# Nanobody edits against lasso peptide biosynthesis B2 protein

The target is a bacterial lasso peptide biosynthesis B2 protein.

Target sequence: MSTLPGQPHSRLRRIRNFLGRPWADKWLFVQAYLLLGVTRLAINTMPFPRLARYFGSRMVETPEDAPVEHLRQARRVAWAIRRASPYTPWNSNCFPQALTAKILLRRRRIPSTLYLGSAIKKDEQILESHAWLRCGSLYVTGGNGRQHFAVLAAFGDDVSDSRTGM

Starting nanobody, numbered sequentially: QVQLQESGGGLVQAGGSLRLSCAASGSDYPILVMTWYRQAPGKQREWVATMISGRPIRYASSVEGRFTLSRDNAKNTVYLQMNSLKPEDTAVYYCNLNLFFYNYWGQGTQVTVSS

Every structure and binding effect described here is a computational prediction, not a measurement.

## Round 1: S53W + N98H

Binder Ser53 in CDR2 grazes target Ala150 and Leu152, and Asn98 in CDR3 rests on target Leu127. With S53W + N98H, the complex is predicted to form as readily as before. Trp53 packs on Leu152 and His98 keeps Leu127, so the larger rings seem tolerated without adding much. The starting design remains the running best.

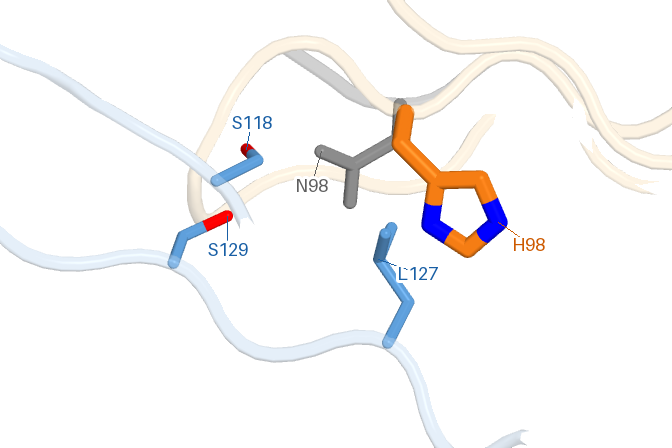
N98H near target Ser118, Leu127 and Ser129, with the old side chain gray, the new one orange and target residues blue. Each close-up shows one of several predicted models, with close polar atoms joined by dashes; only those that persist from model to model count as bonds in the text.

## Round 2: I52L + F100A

Ile52 in CDR2 covers target strand residues Ser118, Ala119, Ile120, Leu127 and Leu152. Phe100 in CDR3 contacts target Phe48, Leu116, Gly117, Leu152 and Ala153, with a backbone hydrogen bond to Ser129. The variant is predicted to bind about equally well and is not kept. Leu52 still covers Ser118 through Ile120, and Ala100 retains Leu116 and the backbone bond. New contacts elsewhere, including a bond from binder Asn98 to target Ser118, may offset the missing ring.

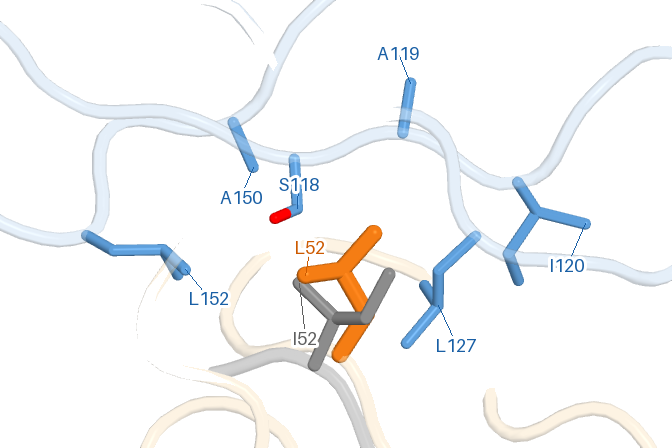
I52L near target Ser118, Ala119, Ile120, Leu127, Ala150 and Leu152.

## Round 3: I52V + R55Y

Ile52 is shortened, and its CDR2 neighbor Arg55, which lies against target Ala150, becomes aromatic. The prediction, in brief, is much worse, and both edits are dropped. Tyr55 keeps Ala150, but Val52 touches only Leu152. Lost strand coverage is a plausible cause, though the tyrosine may contribute.

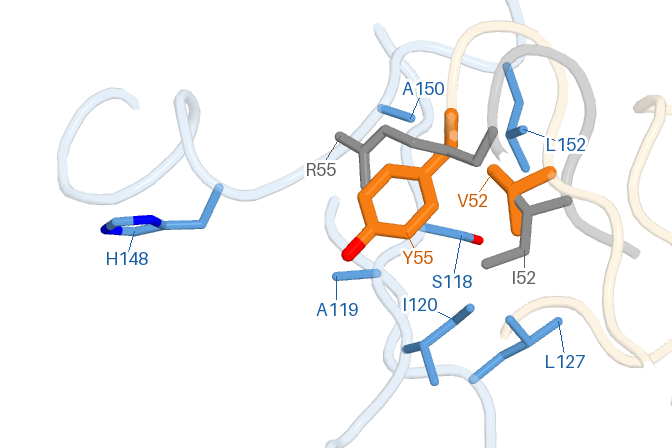
I52V + R55Y near target Ser118, Ile120, Leu127, Ala150 and Leu152.

## Round 4: V33F + F101I

Val33 in CDR1 touches target Leu127, while Phe101 in CDR3 sits against target Cys94, Phe95, Ser129, His130 and Ala131. The variant's modelled hold is unchanged, so the running best stands. Phe33 adds target Leu152, and Ile101 moves to target Ile43 and Asn44. Binder Phe100 picks up target Phe95, perhaps compensating for the departed ring.

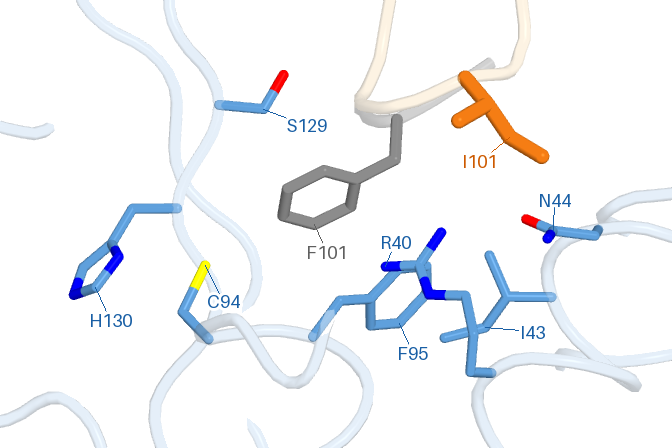
F101I near target Arg40, Ile43, Asn44, Cys94 and Phe95.

## Round 5: F101W

The ring that sits against target Cys94 and Phe95 is enlarged. F101W is classed as affinity-reducing in the prediction and is discarded. Trp101 keeps Phe95 but leaves Ser129 through Ala131 for target Arg40, Ile43 and Asn93. The indole may be too bulky for the original site, and it offers Arg40 no opposite charge.

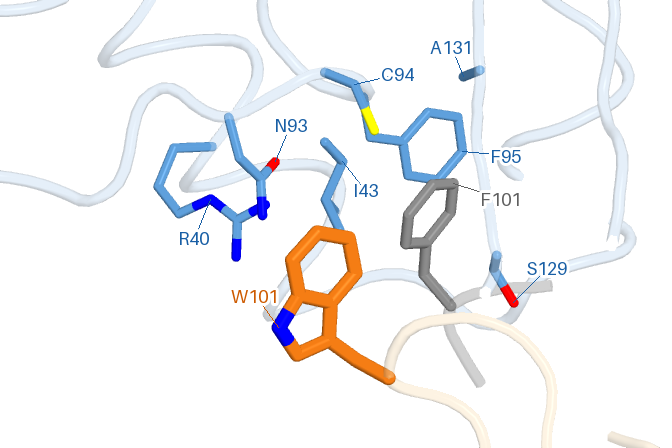
F101W near target Arg40, Ile43, Asn93, Cys94 and Phe95.

## Round 6: Y29D + F100I

Tyr29 in CDR1 packs against target Phe48 and Arg58, and binder Phe100 also leans on Phe48. With Y29D + F100I, the complex is predicted to form far less readily, and the pair is dropped. No reliable pose emerges, so new contacts cannot be read. Since round 2 tolerates losing the Phe100 ring, a charge beside Phe48 is a reasonable suspect, but neither edit is isolated.

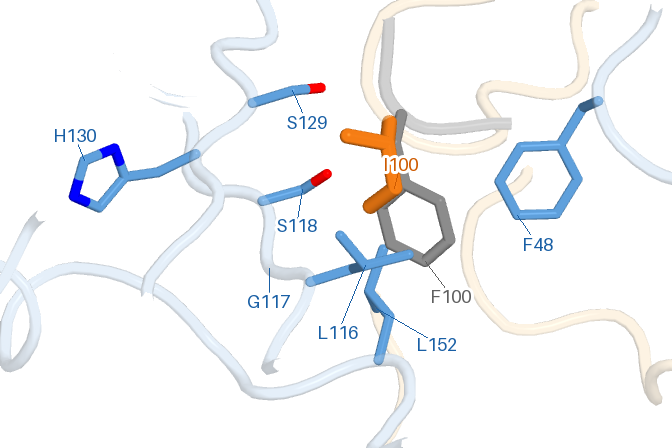
F100I near target Phe48, Leu116, Gly117 and Ser129.

## Round 7: F100E + F101S

Both CDR3 phenylalanines, which span the target from Phe48 to Phe95, become polar. The variant is expected to bind worse and is set aside. Glu100 keeps the Ser129 bond and adds bonds to the backbone of target His130 and Ala131, while Ser101 hydrogen-bonds to target Arg40. These gains probably fail to repay the lost nonpolar packing and the cost of partly burying glutamate.

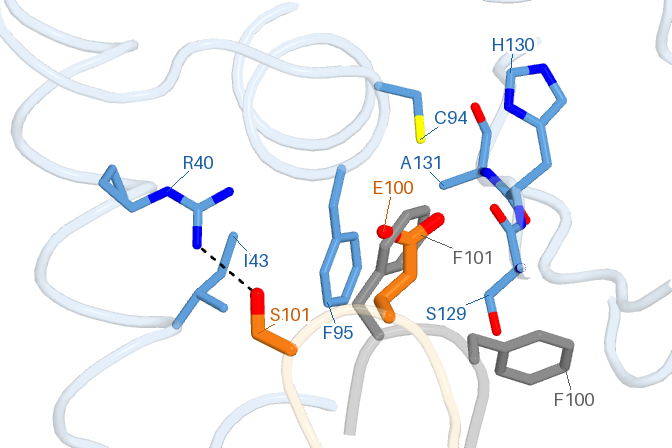
F100E + F101S near target Arg40, Phe95, Ser129, His130 and Ala131, with the old binder laid onto the new pose.

## Round 8: Y29F + R58Y

Tyr29 touches target Phe48 and Arg58, and the binder's own Arg58, in CDR2, lies on target Ile120. In a word, the prediction is better, and this becomes the running best. Phe29 keeps both partners and adds target Phe155, Tyr58 stays on Ile120, and binder Tyr104 gains a bond to the Phe48 backbone. Both edits put less polar groups against hydrophobic surfaces, so either could account for the gain.

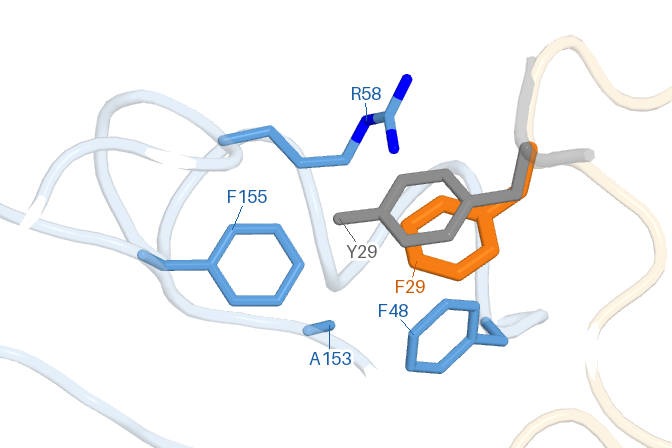
Y29F near target Phe48, Arg58, Ala153 and Phe155.

## Round 9: S53Q + Y102L

Ser53 skims target Leu152. Tyr102 in CDR3 packs on target Ile43, Pro47 and Phe48 and hydrogen-bonds to the backbone of Ile43 and Met46. The variant's predicted hold is weaker, so it is not kept. Gln53 stays peripheral, while Leu102 retains only Phe48. Leucine's inability to make tyrosine's hydroxyl bonds is the likelier explanation.

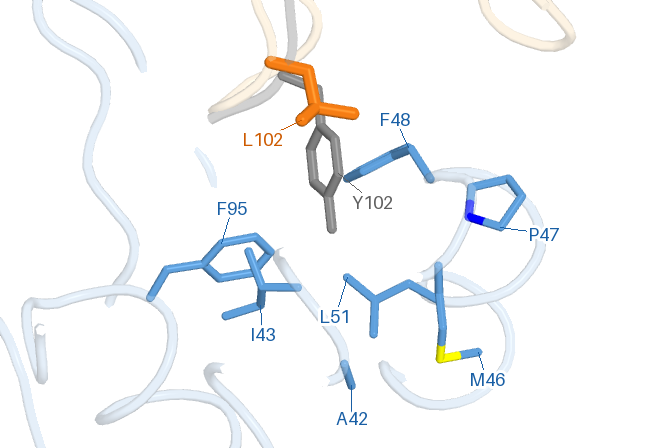
Y102L near target Ile43, Met46, Pro47 and Phe48.

## Round 10: Y58H

Binder Tyr58, resting on target Ile120, takes a smaller ring. The computed classification is affinity-neutral, and tyrosine stays. His58 makes the same contact, suggesting that either ring can cover Ile120.

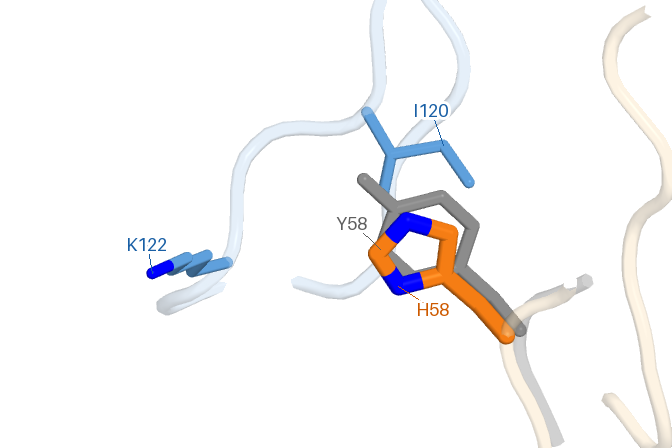
Y58H near target Ile120 and Lys122.

## Round 11: F101D

Phe101, still against target Cys94, Phe95 and Ser129 through Ala131, becomes acidic. Upon F101D, the complex is predicted to form more readily, giving a new running best. Asp101 forms a salt bridge with target Arg40 and touches Ile43, while binder Phe100 shifts onto target Phe95. Charge pairing likely matters, since isoleucine, tryptophan and serine all reach this helix without their variants improving.

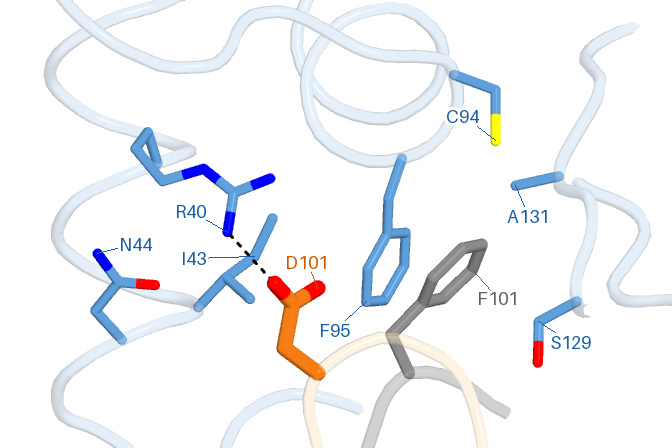
F101D near target Arg40, Ile43, Asn44 and Phe95.

## Round 12: S53H + F100Y

Ser53 brushes target Ala150 and Leu152. Phe100 now lies among target Phe95, Leu116, Ser129, His130 and Ala131. The variant is predicted to bind far worse and is dropped. His53 remains marginal, and Tyr100 loses Ala131 but bonds to the backbone of target Gly117. The hydroxyl may be awkward to bury, but the contacts do not explain so large a loss.

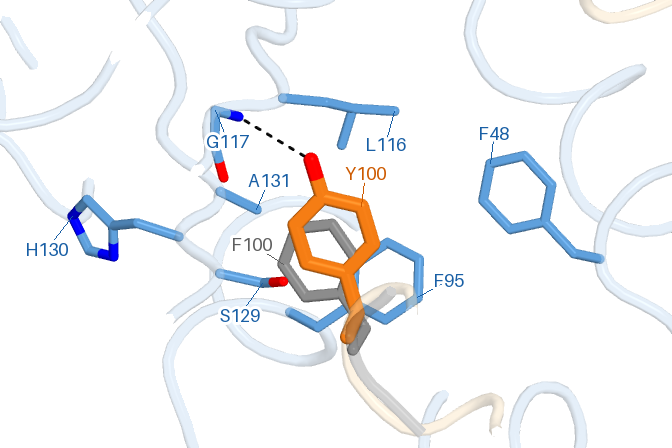
F100Y near target Phe95, Leu116, Gly117, Ser129 and Ala131.

## Round 13: S27K + I52T

Ser27 in CDR1 touches target Pro49, and Ile52 covers target Ser118 through Ile120 and Leu127. The one-word prediction is worse, leaving the running best in place. Lys27 finds no stable partner, and binder Phe29 loses target Arg58 and Phe155. Thr52 touches only Leu152, as valine does in round 3, suggesting that short side chains cannot span this strand.

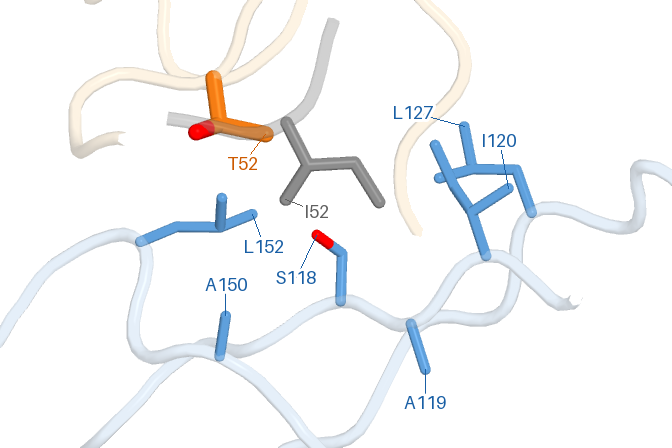
I52T near target Ser118, Ala119, Ile120, Leu127 and Leu152.

## Round 14: T35F + L99G

Thr35 in CDR1 lightly contacts target Leu127, and Leu99 in CDR3 packs on target Phe48. The modelled hold is far weaker, and neither edit is kept. There is no trustworthy pose to inspect. Phenylalanine could crowd the interface, or glycine could uncover Phe48 and loosen CDR3.

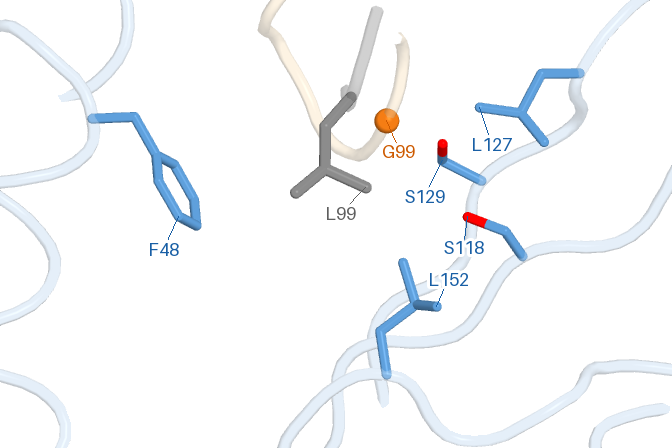
L99G near target Phe48, Ser118, Leu127 and Ser129.

## Round 15: G26L + S53I

Gly26 in CDR1 has no steady partner, and Ser53 only skirts target Ala150 and Leu152. The pair is predicted to be affinity-enhancing and becomes the running best. Leu26 takes over target Pro49 from binder Ser27, binder Phe29 adds target Ala52, and Ile53 grazes Ala150 through Leu152. Nonpolar packing on the proline is the more evident gain, though the edits are not separated.

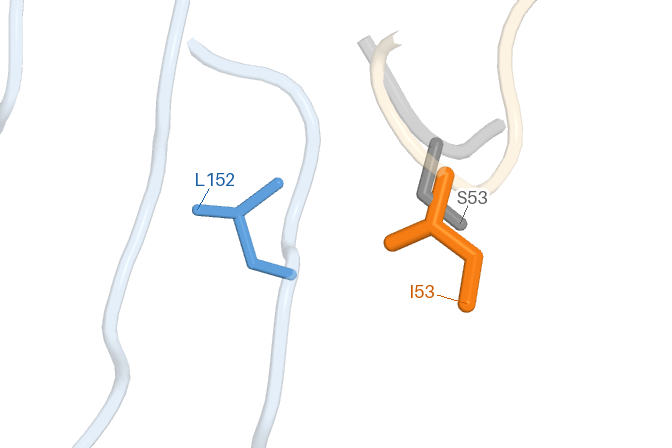
S53I near target Leu152.

## Round 16: Y102V

Tyr102, bonded to the backbone of target Ile43 and Met46 and packed on Ile43, Pro47 and Phe48, is replaced alone. Upon Y102V, the complex is expected to form less readily, so tyrosine stays. Val102 keeps only packing on Ile43, and binder Phe100 loses its backbone bond to target Ser129. Together with round 9, this suggests that tyrosine both anchors this site and helps position CDR3.

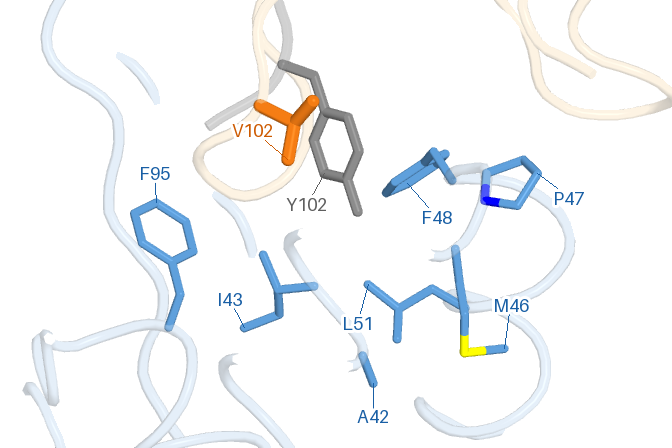
Y102V near target Ile43, Met46, Pro47 and Phe48.

## Round 17: I53L

Binder Ile53, at the fringe of target Ala150 through Leu152, becomes its isomer. Predicted binding is about equal, and isoleucine is retained. Leu53 also makes only glancing contact, which probably explains why the branching matters little.

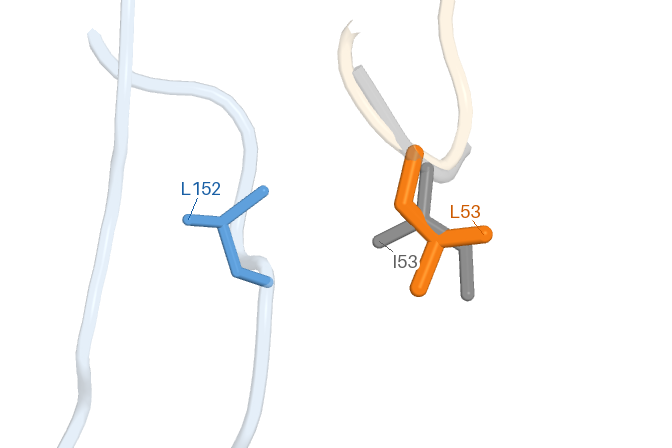
I53L near target Leu152.

## The final design

The overall best comes from round 15 and carries G26L + Y29F + S53I + R58Y + F101D. It is predicted to bind far better than the start, with a confidently modelled interface.

Final sequence: QVQLQESGGGLVQAGGSLRLSCAASLSDFPILVMTWYRQAPGKQREWVATMIIGRPIYYASSVEGRFTLSRDNAKNTVYLQMNSLKPEDTAVYYCNLNLFDYNYWGQGTQVTVSS

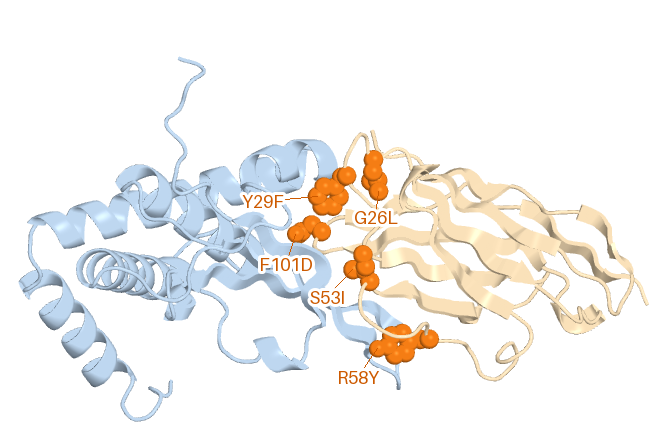
The final complex, with the target pale blue, the binder pale orange and side chains that differ from the start as orange spheres.

## What this target wants

In CDR3, the predictions favor aspartate at 101 to pair with target Arg40, and tyrosine at 102 to bond with the backbone of target Ile43 and Met46. These have the clearest support from single edits. Binder Phe100 packs between target Phe95 and Leu116 and bonds to Ser129 through its backbone, although alanine is tolerated in one earlier pairing.

Elsewhere they favor hydrophobic coverage: binder Leu26 on target Pro49, Phe29 and Leu99 around target Phe48, isoleucine or leucine at 52 along the target's Ser118 strand, and a ring at 58 on target Ile120. Position 53 is peripheral and accepts either isoleucine or leucine.

The predictions argue against tryptophan at 101 and aliphatic replacements at 102. On evidence from paired edits only, they also discourage short side chains at 52, aspartate at 29, polar groups at 100, and bulk at 35 combined with glycine at 99.